The target is a bacterial DUF4911 domain-containing protein.

Target sequence: MNHQIPEKMTRMVFKVERKNINYIRNTLESYDGMALVRTLDPYKGLIEVYISPGCEKFIEELIEDLKNREGISFSKNDG

Starting nanobody sequence: QWQLVESGGGLVQAGGSLRLSCTASGFTVSTHGMGWYRQTAGNEREWVAFIFVPGGLYYADSVKGRFTISRDNAKNTVYLQMNSLKPEDTAVYYCATKLRKYNGQLSWGQGTPVTVSS

Here is the predicted structure of the unmutated complex.
């Protein structure tokens, strides 16, 4: 279950509004390597969020804060 | 104009306790996630603790069980209660928040130094 290695990072894919991509990246990457954001498709607003092992709860709550308090749209997407 | 002012740092013996305060102006701590970071000489700032707006609390592994972050909305102040202090906790402690105008990057206070002697 928790043999934790870089290849065991949690990966989430979201569709977001293009205008928010940099804000989301800056927000999620502010916490000492807990997450990495890559842009899969800037036209469609597709981003990947890679989460380090043990950081999932913090990063997920940070995403919920962006959604609920700041009104930023995230739609789940696998690819 | 916004400001974060840390206070409560000082010299303390190992095993002792200190409470740090961070008073905000120009925004309210009730509407912004707030964090504590620390920095030793020659190193990057290291995250210590965070409190989300709804109240979720998170800690770095190195301080878990010893440090407690809390918030007093009426005083517009965030606290870091530091117990069982160790010499490796010696650092300048900063509070931080994300302000929208800085595009998601953290904004910092000036810091309060803490020295833990053995």
């Amino acid at each position: 279950m928790n043999h934790q290695i870089p290849e065991k990072m949690t990966r989430m894919v979201f569709k977001v509004e293009r205008k928010n991509i940099n804000y989301i990246r800056n927000t999620l990457e502010s916490y000492d390597g807990m997450a990495l954001v890559r842009t899969l498709d800037p036209y469609k607003g597709l981003i990947e969020v890679y989460i380090s092992p043990g950081c999932e709860k913090f990063i997920e709550e940070l995403i919920e804060d962006l959604k609920n308090r700041e009104g930023i749209s995230f739609s789940k997407n696998d690819g | 104009q916004w400001q974060l002012v840390e206070s409560g740092g000082g010299l303390v013996q190992a095993g002792g306790s200190l409470r740090l305060s961070c008073t905000a102006s120009g925004f309210t701590v009730s509407t912004h996630g707030m964090g504590w970071y620390r920095q030793t000489a020659g190193n990057e700032r290291e995250w210590v603790a965070f409190i989300f707006v709804p109240g979720g609390l998170y800690y770095a592994d190195s301080v878990k069980g010893r440090f407690t972050i809390s918030r007093d909305n009426a005083k517009n102040t965030v606290y870091l209660q530091m117990n069982s202090l160790k010499p490796e906790d010696t650092a300048v402690y900063y509070c931080a928040t994300k302000l929208r105008k800085y595009n998601g990057q953290l904004s910092w206070g000036q810091g309060t130094p803490v020295t833990v002697s053995s």

All structures, and the effect of every sequence change, come from a predictive model rather than from measurement.

The first mutant introduces Phe52Leu and Arg100Asp into the template, the best design so far and initially the starting nanobody. In CDR2, Phe52 lies against target Phe58, Glu61, Leu62 and Asp65; in CDR3, Arg100 touches target Tyr23 and pairs with Glu70. Relative to the template, the substitutions seem to strongly disfavor complex formation. No reliable complex is predicted, perhaps because leucine covers less surface and aspartate repels Glu70.

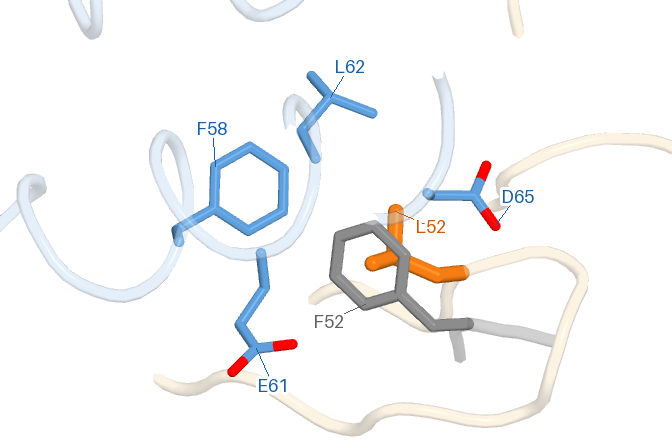
Phe52Leu, with the old side chain gray, the new one orange, and target Phe58, Glu61, Leu62 and Asp65 blue. Only one of the repeated predictions is pictured each time, with dashes for its possible hydrogen bonds; some don't hold up in repeat predictions, and the text doesn't count them.

The second mutant combines Tyr58Gln in CDR2 with Gln105Asn in CDR3. Tyr58 rests on target Lys57, Phe58 and Glu61, hydrogen-bonding to the glutamate, while Gln105 meets target Asn26. According to the prediction, this mutant binds far worse than the template. Its placement is uncertain, but both replacements are smaller and may leave gaps.

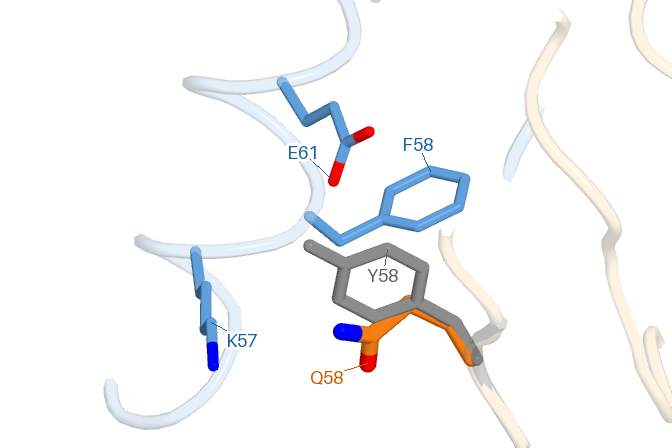
Tyr58Gln, overlaid on the template pose, near target Lys57, Phe58 and Glu61.

Lys98Trp and Leu106His both alter CDR3. Lys98 hydrogen-bonds to target Tyr23, touches Thr27 and forms a salt bridge with Glu70, despite the like charge of nearby Arg69. Leu106 contacts target Ser30. The predicted effect is to reduce binding sharply. No clear pose emerges; losing the salt bridge while adding a bulky ring is one plausible cause.

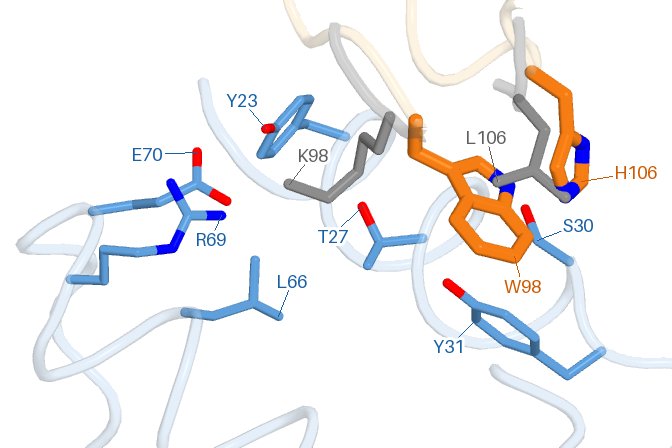
Lys98Trp and Leu106His, overlaid on the template pose, near target Tyr23, Thr27, Ser30 and Glu70.

In CDR2, Phe50Tyr accompanies Gly56Val. Phe50 sits against target Tyr31 and Phe58, and Gly56 grazes target Glu61. By the model's reckoning, this mutant is a weaker binder than the template. Its contacts are unresolved, though a hydroxyl may be costly to bury and valine may restrict the loop.

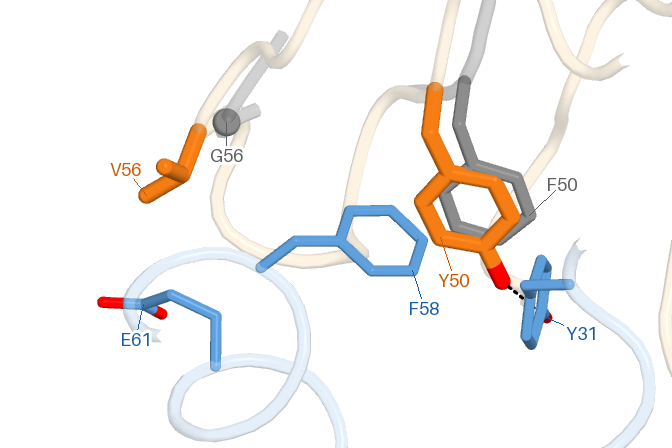
Phe50Tyr and Gly56Val beside target Tyr31, Phe58 and Glu61.

Arg100Tyr replaces the CDR3 contact with target Tyr23 and Glu70, and Gln105Ser the one with target Asn26. In the model, the pair seems to greatly disfavor complex formation. The binder cannot be placed reliably, possibly because tyrosine lacks the charge for a salt bridge and serine lacks glutamine's reach.

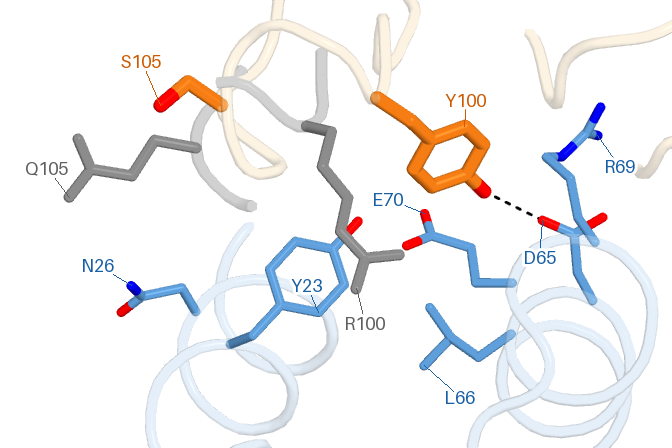
Arg100Tyr and Gln105Ser with target Tyr23, Asn26 and Glu70.

Phe52Leu is next paired with Gly104Arg. Phe52 covers the target helix around Leu62, while Gly104 in CDR3 skims target Tyr23, Asn26, Thr27 and Ser30. The prediction has this mutant binding far worse than the template. There is no dependable structure, but arginine may crowd a close approach, adding to any cost of removing the ring.

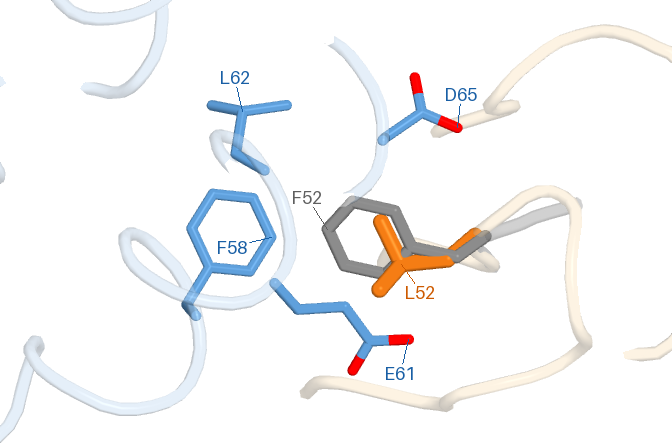
Phe52Leu, overlaid on the template pose, near target Phe58, Glu61, Leu62 and Asp65.

Val53Ser and Gln105Ser change the CDR2 residue lying against target Arg69 and the CDR3 residue against target Asn26. Their computed effect is a large reduction in binding. The pose is undetermined; two small polar side chains may simply offer too little packing.

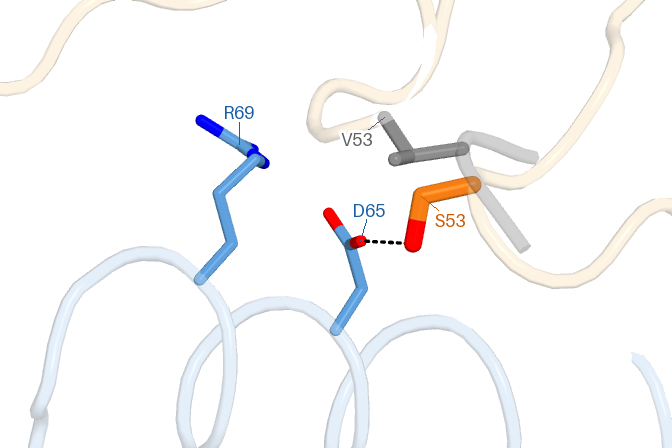
Val53Ser beside target Asp65 and Arg69.

Phe52Tyr and Tyr58Pro alter two CDR2 rings that share target Phe58 and Glu61. The model judges this mutant a much weaker binder than the template. It finds no convincing arrangement. Proline removes a ring and may distort the backbone, while the hydroxyl at position 52 may not fit.

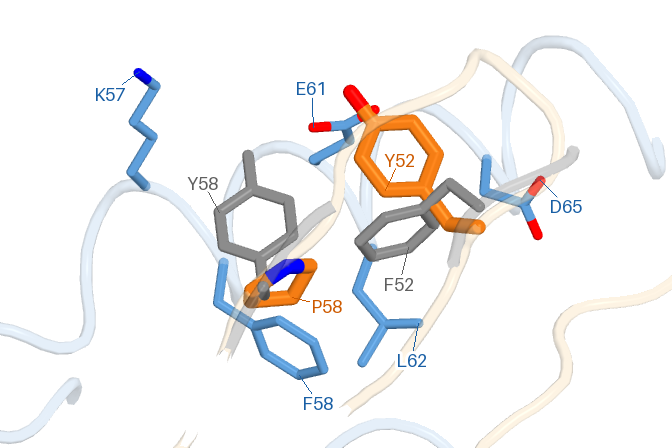
Phe52Tyr and Tyr58Pro, overlaid on the template pose, near target Lys57, Phe58, Glu61 and Leu62.

Gly104Gln and Leu106Val change CDR3 where the glycine skims the target helix from Tyr23 to Ser30 and the leucine meets Ser30. Together they appear to strongly disfavor the modelled complex. New contacts cannot be assigned, but glutamine, like arginine, may be too long for position 104.

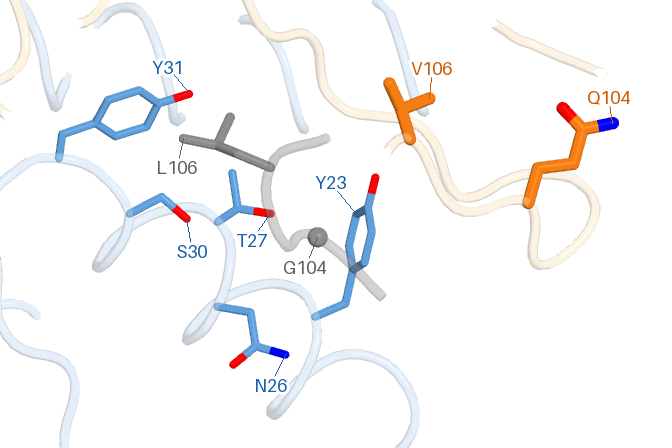
Gly104Gln and Leu106Val, overlaid on the template pose, near target Tyr23, Asn26, Thr27 and Ser30.

Phe52Trp enlarges the ring facing target Leu62, and Gly104Arg adds a side chain near target Asn26. According to the prediction, this mutant binds far worse than the template. The geometry is uncertain, and excess bulk at either site could be responsible.

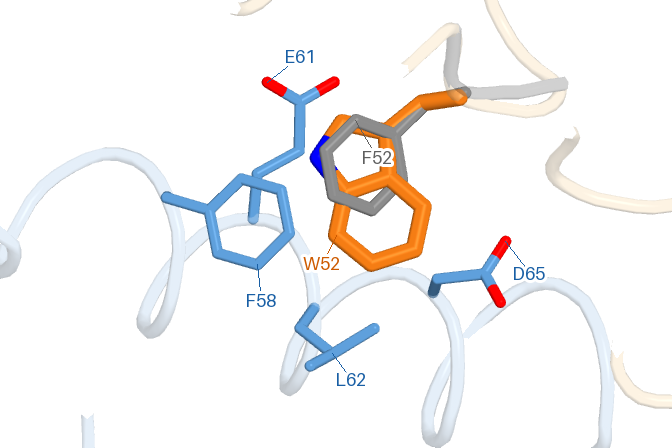
Phe52Trp, overlaid on the template pose, near target Phe58, Glu61, Leu62 and Asp65.

Gly33Asn and Gly104Ala replace a CDR1 glycine with no steady target contact and the CDR3 glycine that brushes target Tyr23 and Asn26. The predicted effect is to improve binding greatly, and this mutant becomes the template. Asn33 hydrogen-bonds to target Asp65, and Ala104 nestles against Tyr23 and Asn26. Binder Lys101 gains contact with target Glu70, and Tyr102 with Tyr23 and the Glu70 backbone. Meanwhile, binder Arg100 releases both its partners and Lys98 leaves target Thr27. The new hydrogen bond to an acidic side chain plausibly helps, although neither substitution is tested alone.

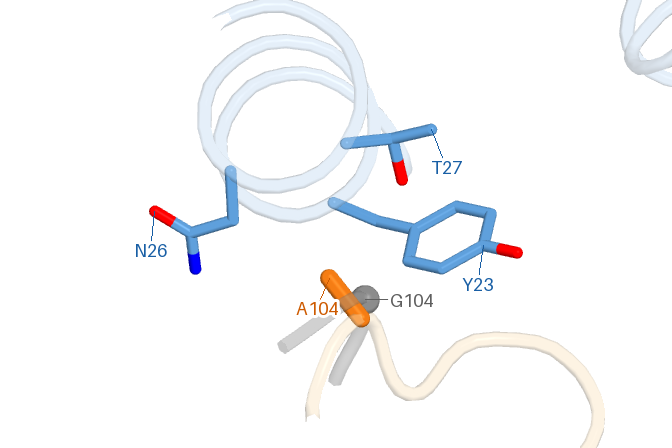
Gly104Ala beside target Tyr23, Asn26 and Thr27.

On this template, Gly56Asn and Tyr58Lys change the glycine near target Glu61 and the ring spanning target Lys57, Phe58 and Glu61. In the prediction, they seem to strongly disfavor complex formation. No trustworthy pose results. Lysine might pair with Glu61, but it gives up aromatic packing and could be repelled by Lys57.

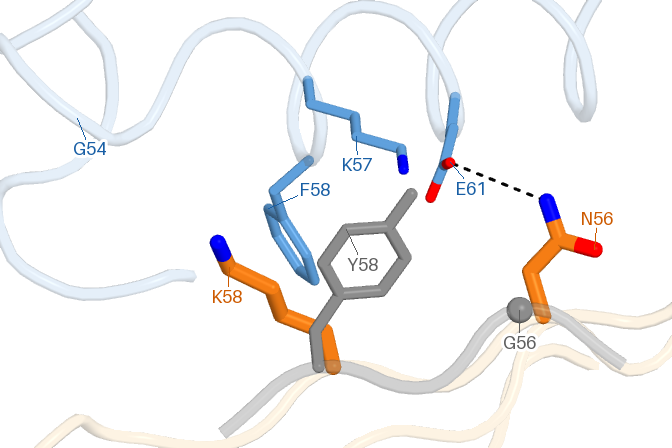
Gly56Asn and Tyr58Lys with target Lys57, Phe58 and Glu61.

Tyr58Ile replaces the same ring, while Tyr102Thr replaces a CDR3 ring that touches target Tyr23 and Ile72 and hydrogen-bonds to the Glu70 backbone. This mutant is predicted to bind worse than the template. Ile58 keeps the packing but not the hydrogen bond to target Glu61, and Thr102 only brushes target Asn26. The pose shifts, with binder Lys101 gaining a salt bridge to Glu70 and Lys98 losing its hydrogen bond to Tyr23. The gains apparently fail to replace what the tyrosines supply.

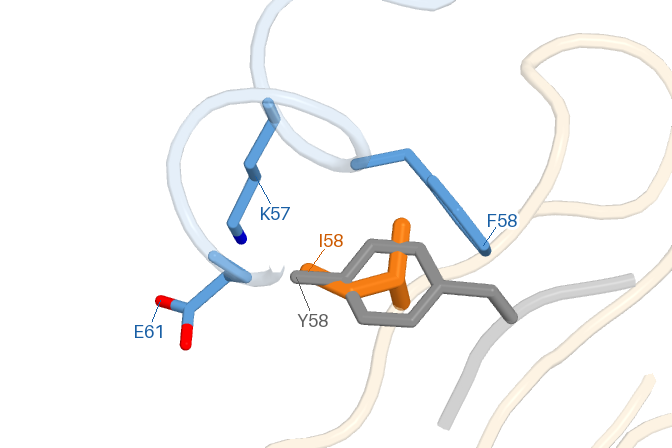
Tyr58Ile beside target Lys57, Phe58 and Glu61.

Pro54Lys and Gly56Ser alter CDR2, where the proline has no steady partner and the glycine lightly contacts target Glu61. By the model's reckoning, this mutant is a stronger binder, and it becomes the template. Ser56 hydrogen-bonds to Glu61 and Lys54 just reaches it, while binder Lys101 leaves target Glu70. A small donor and a nearby positive charge probably suit this acidic patch.

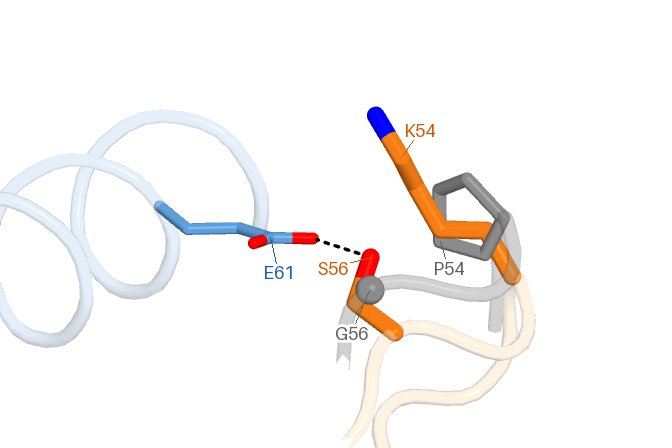
Pro54Lys and Gly56Ser beside target Glu61.

Lys54Tyr replaces the lysine near target Glu61, and Lys98Arg the one that touches target Tyr23 and Thr27 and pairs with Glu70. The substitutions seem to disfavor the predicted complex relative to the template. Tyr54 only grazes target Asp65, Asn68 and Arg69. Arg98 keeps Thr27 but hydrogen-bonds to target Ser30 and Tyr31, abandoning the salt bridge. Conserving a charge thus need not conserve its interaction, which may explain the loss.

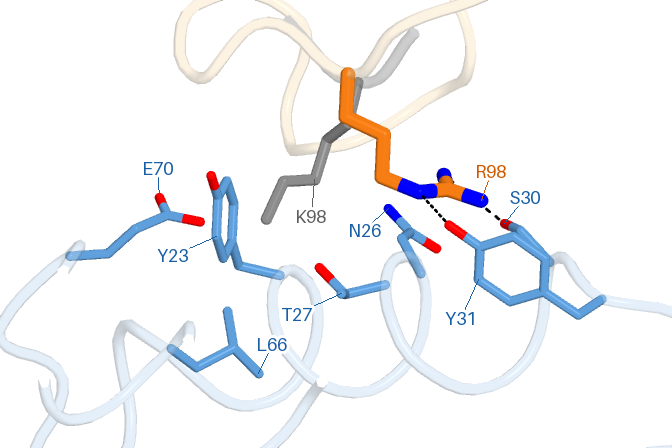
Lys98Arg with target Tyr23, Thr27, Ser30, Tyr31 and Glu70.

Ser56Asn is combined with Asn103Phe in CDR3. Ser56 hydrogen-bonds to target Glu61, and the Asn103 backbone to target Asn26. According to the prediction, this mutant binds worse than the template. Asn56 retains the bond to Glu61, whereas Phe103 loses the backbone bond and scarcely reaches target Tyr23. Phenylalanine may change the loop's shape, though its effect is not isolated.

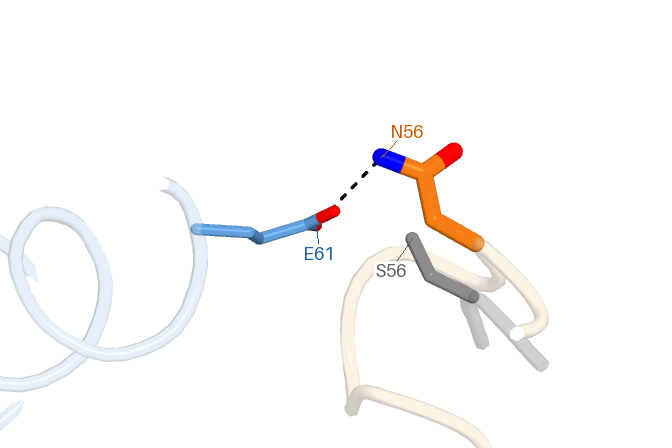
Ser56Asn beside target Glu61.

Lys101Gly and Ala104Gly remove two CDR3 side chains. Lys101 now has no steady contact, while Ala104 rests on target Tyr23, Asn26 and Thr27. The computed effect is to improve binding, and this mutant becomes the template. Gly101 has no steady partner and Gly104 makes only light contact, but binder Lys98 gains a hydrogen bond to Thr27 and Gln105 settles against Asn26. The glycines' own contacts do not explain the gain; their flexibility may let neighbors fit better.

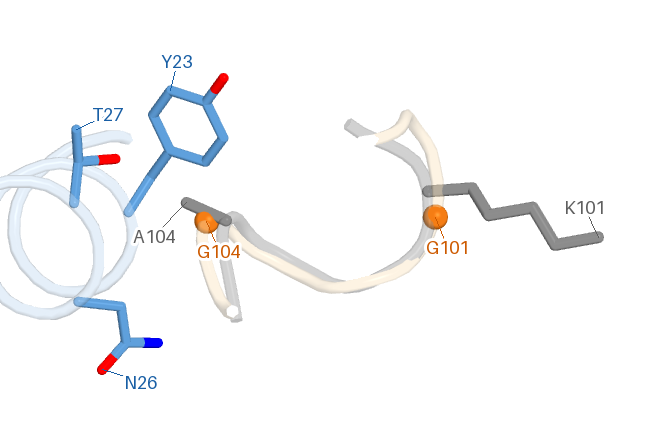
Lys101Gly and Ala104Gly with target Tyr23, Asn26 and Thr27.

Phe52Arg and Lys98Asn replace the ring on target Phe58, Glu61, Leu62 and Asp65 and the lysine bonded to target Tyr23, Thr27 and Glu70. The model rates this mutant a far weaker binder than the template. No settled pose is found. Arginine probably suits the partly nonpolar patch poorly, and asparagine lacks lysine's length and charge.

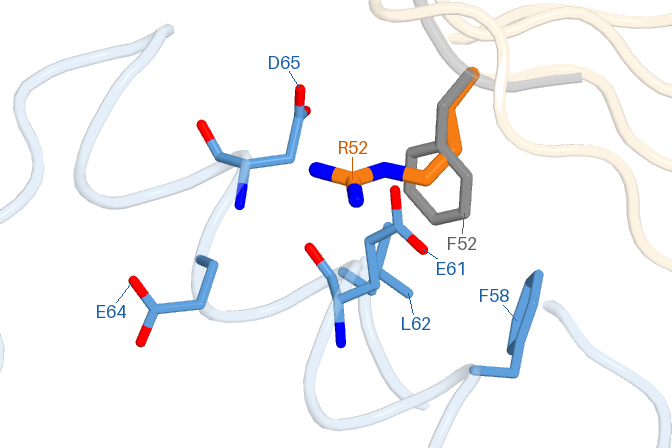
Phe52Arg, overlaid on the template pose, near target Phe58, Glu61, Leu62 and Asp65.

The best design overall carries Gly33Asn, Pro54Lys, Gly56Ser and Lys101Gly, with position 104 back at glycine. It has a confidently modelled interface and is predicted to bind far better than the starting nanobody.

Final sequence: QWQLVESGGGLVQAGGSLRLSCTASGFTVSTHNMGWYRQTAGNEREWVAFIFVKGSLYYADSVKGRFTISRDNAKNTVYLQMNSLKPEDTAVYYCATKLRGYNGQLSWGQGTPVTVSS

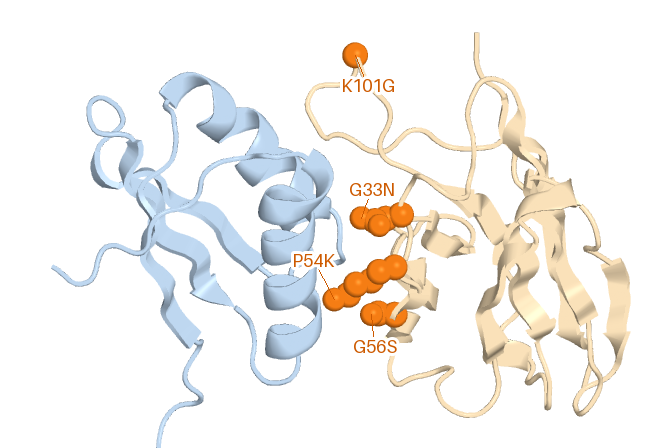
The final complex, with the target pale blue, the binder pale orange and side chains that differ from the start as orange spheres.

The predictions favor a binder that covers target Tyr31, Phe58 and Leu62 with aromatic rings, here Phe50, Phe52 and Tyr58, supported by framework Tyr37 and Trp47 on target Tyr31 and Met34. Beside these rings, they favor small hydrogen-bond donors facing the target's acids: Asn33 for Asp65 and Ser56 for Glu61, with Lys54 nearby. Binder Val53 and the Thr31 backbone engage target Arg69.

In CDR3, the predictions favor lysine at 98 to reach target Tyr23, Thr27 and Glu70, and glycine or alanine at 104. The best loop has glycine at both 101 and 104, with the Asn103 backbone and Gln105 meeting target Asn26, and Leu106 meeting target Ser30. They argue against replacing the CDR2 rings, placing long side chains at 104, shortening Gln105 or giving up the Lys98 salt bridge. Because every mutant carries two substitutions, each of these single-position preferences remains an inference.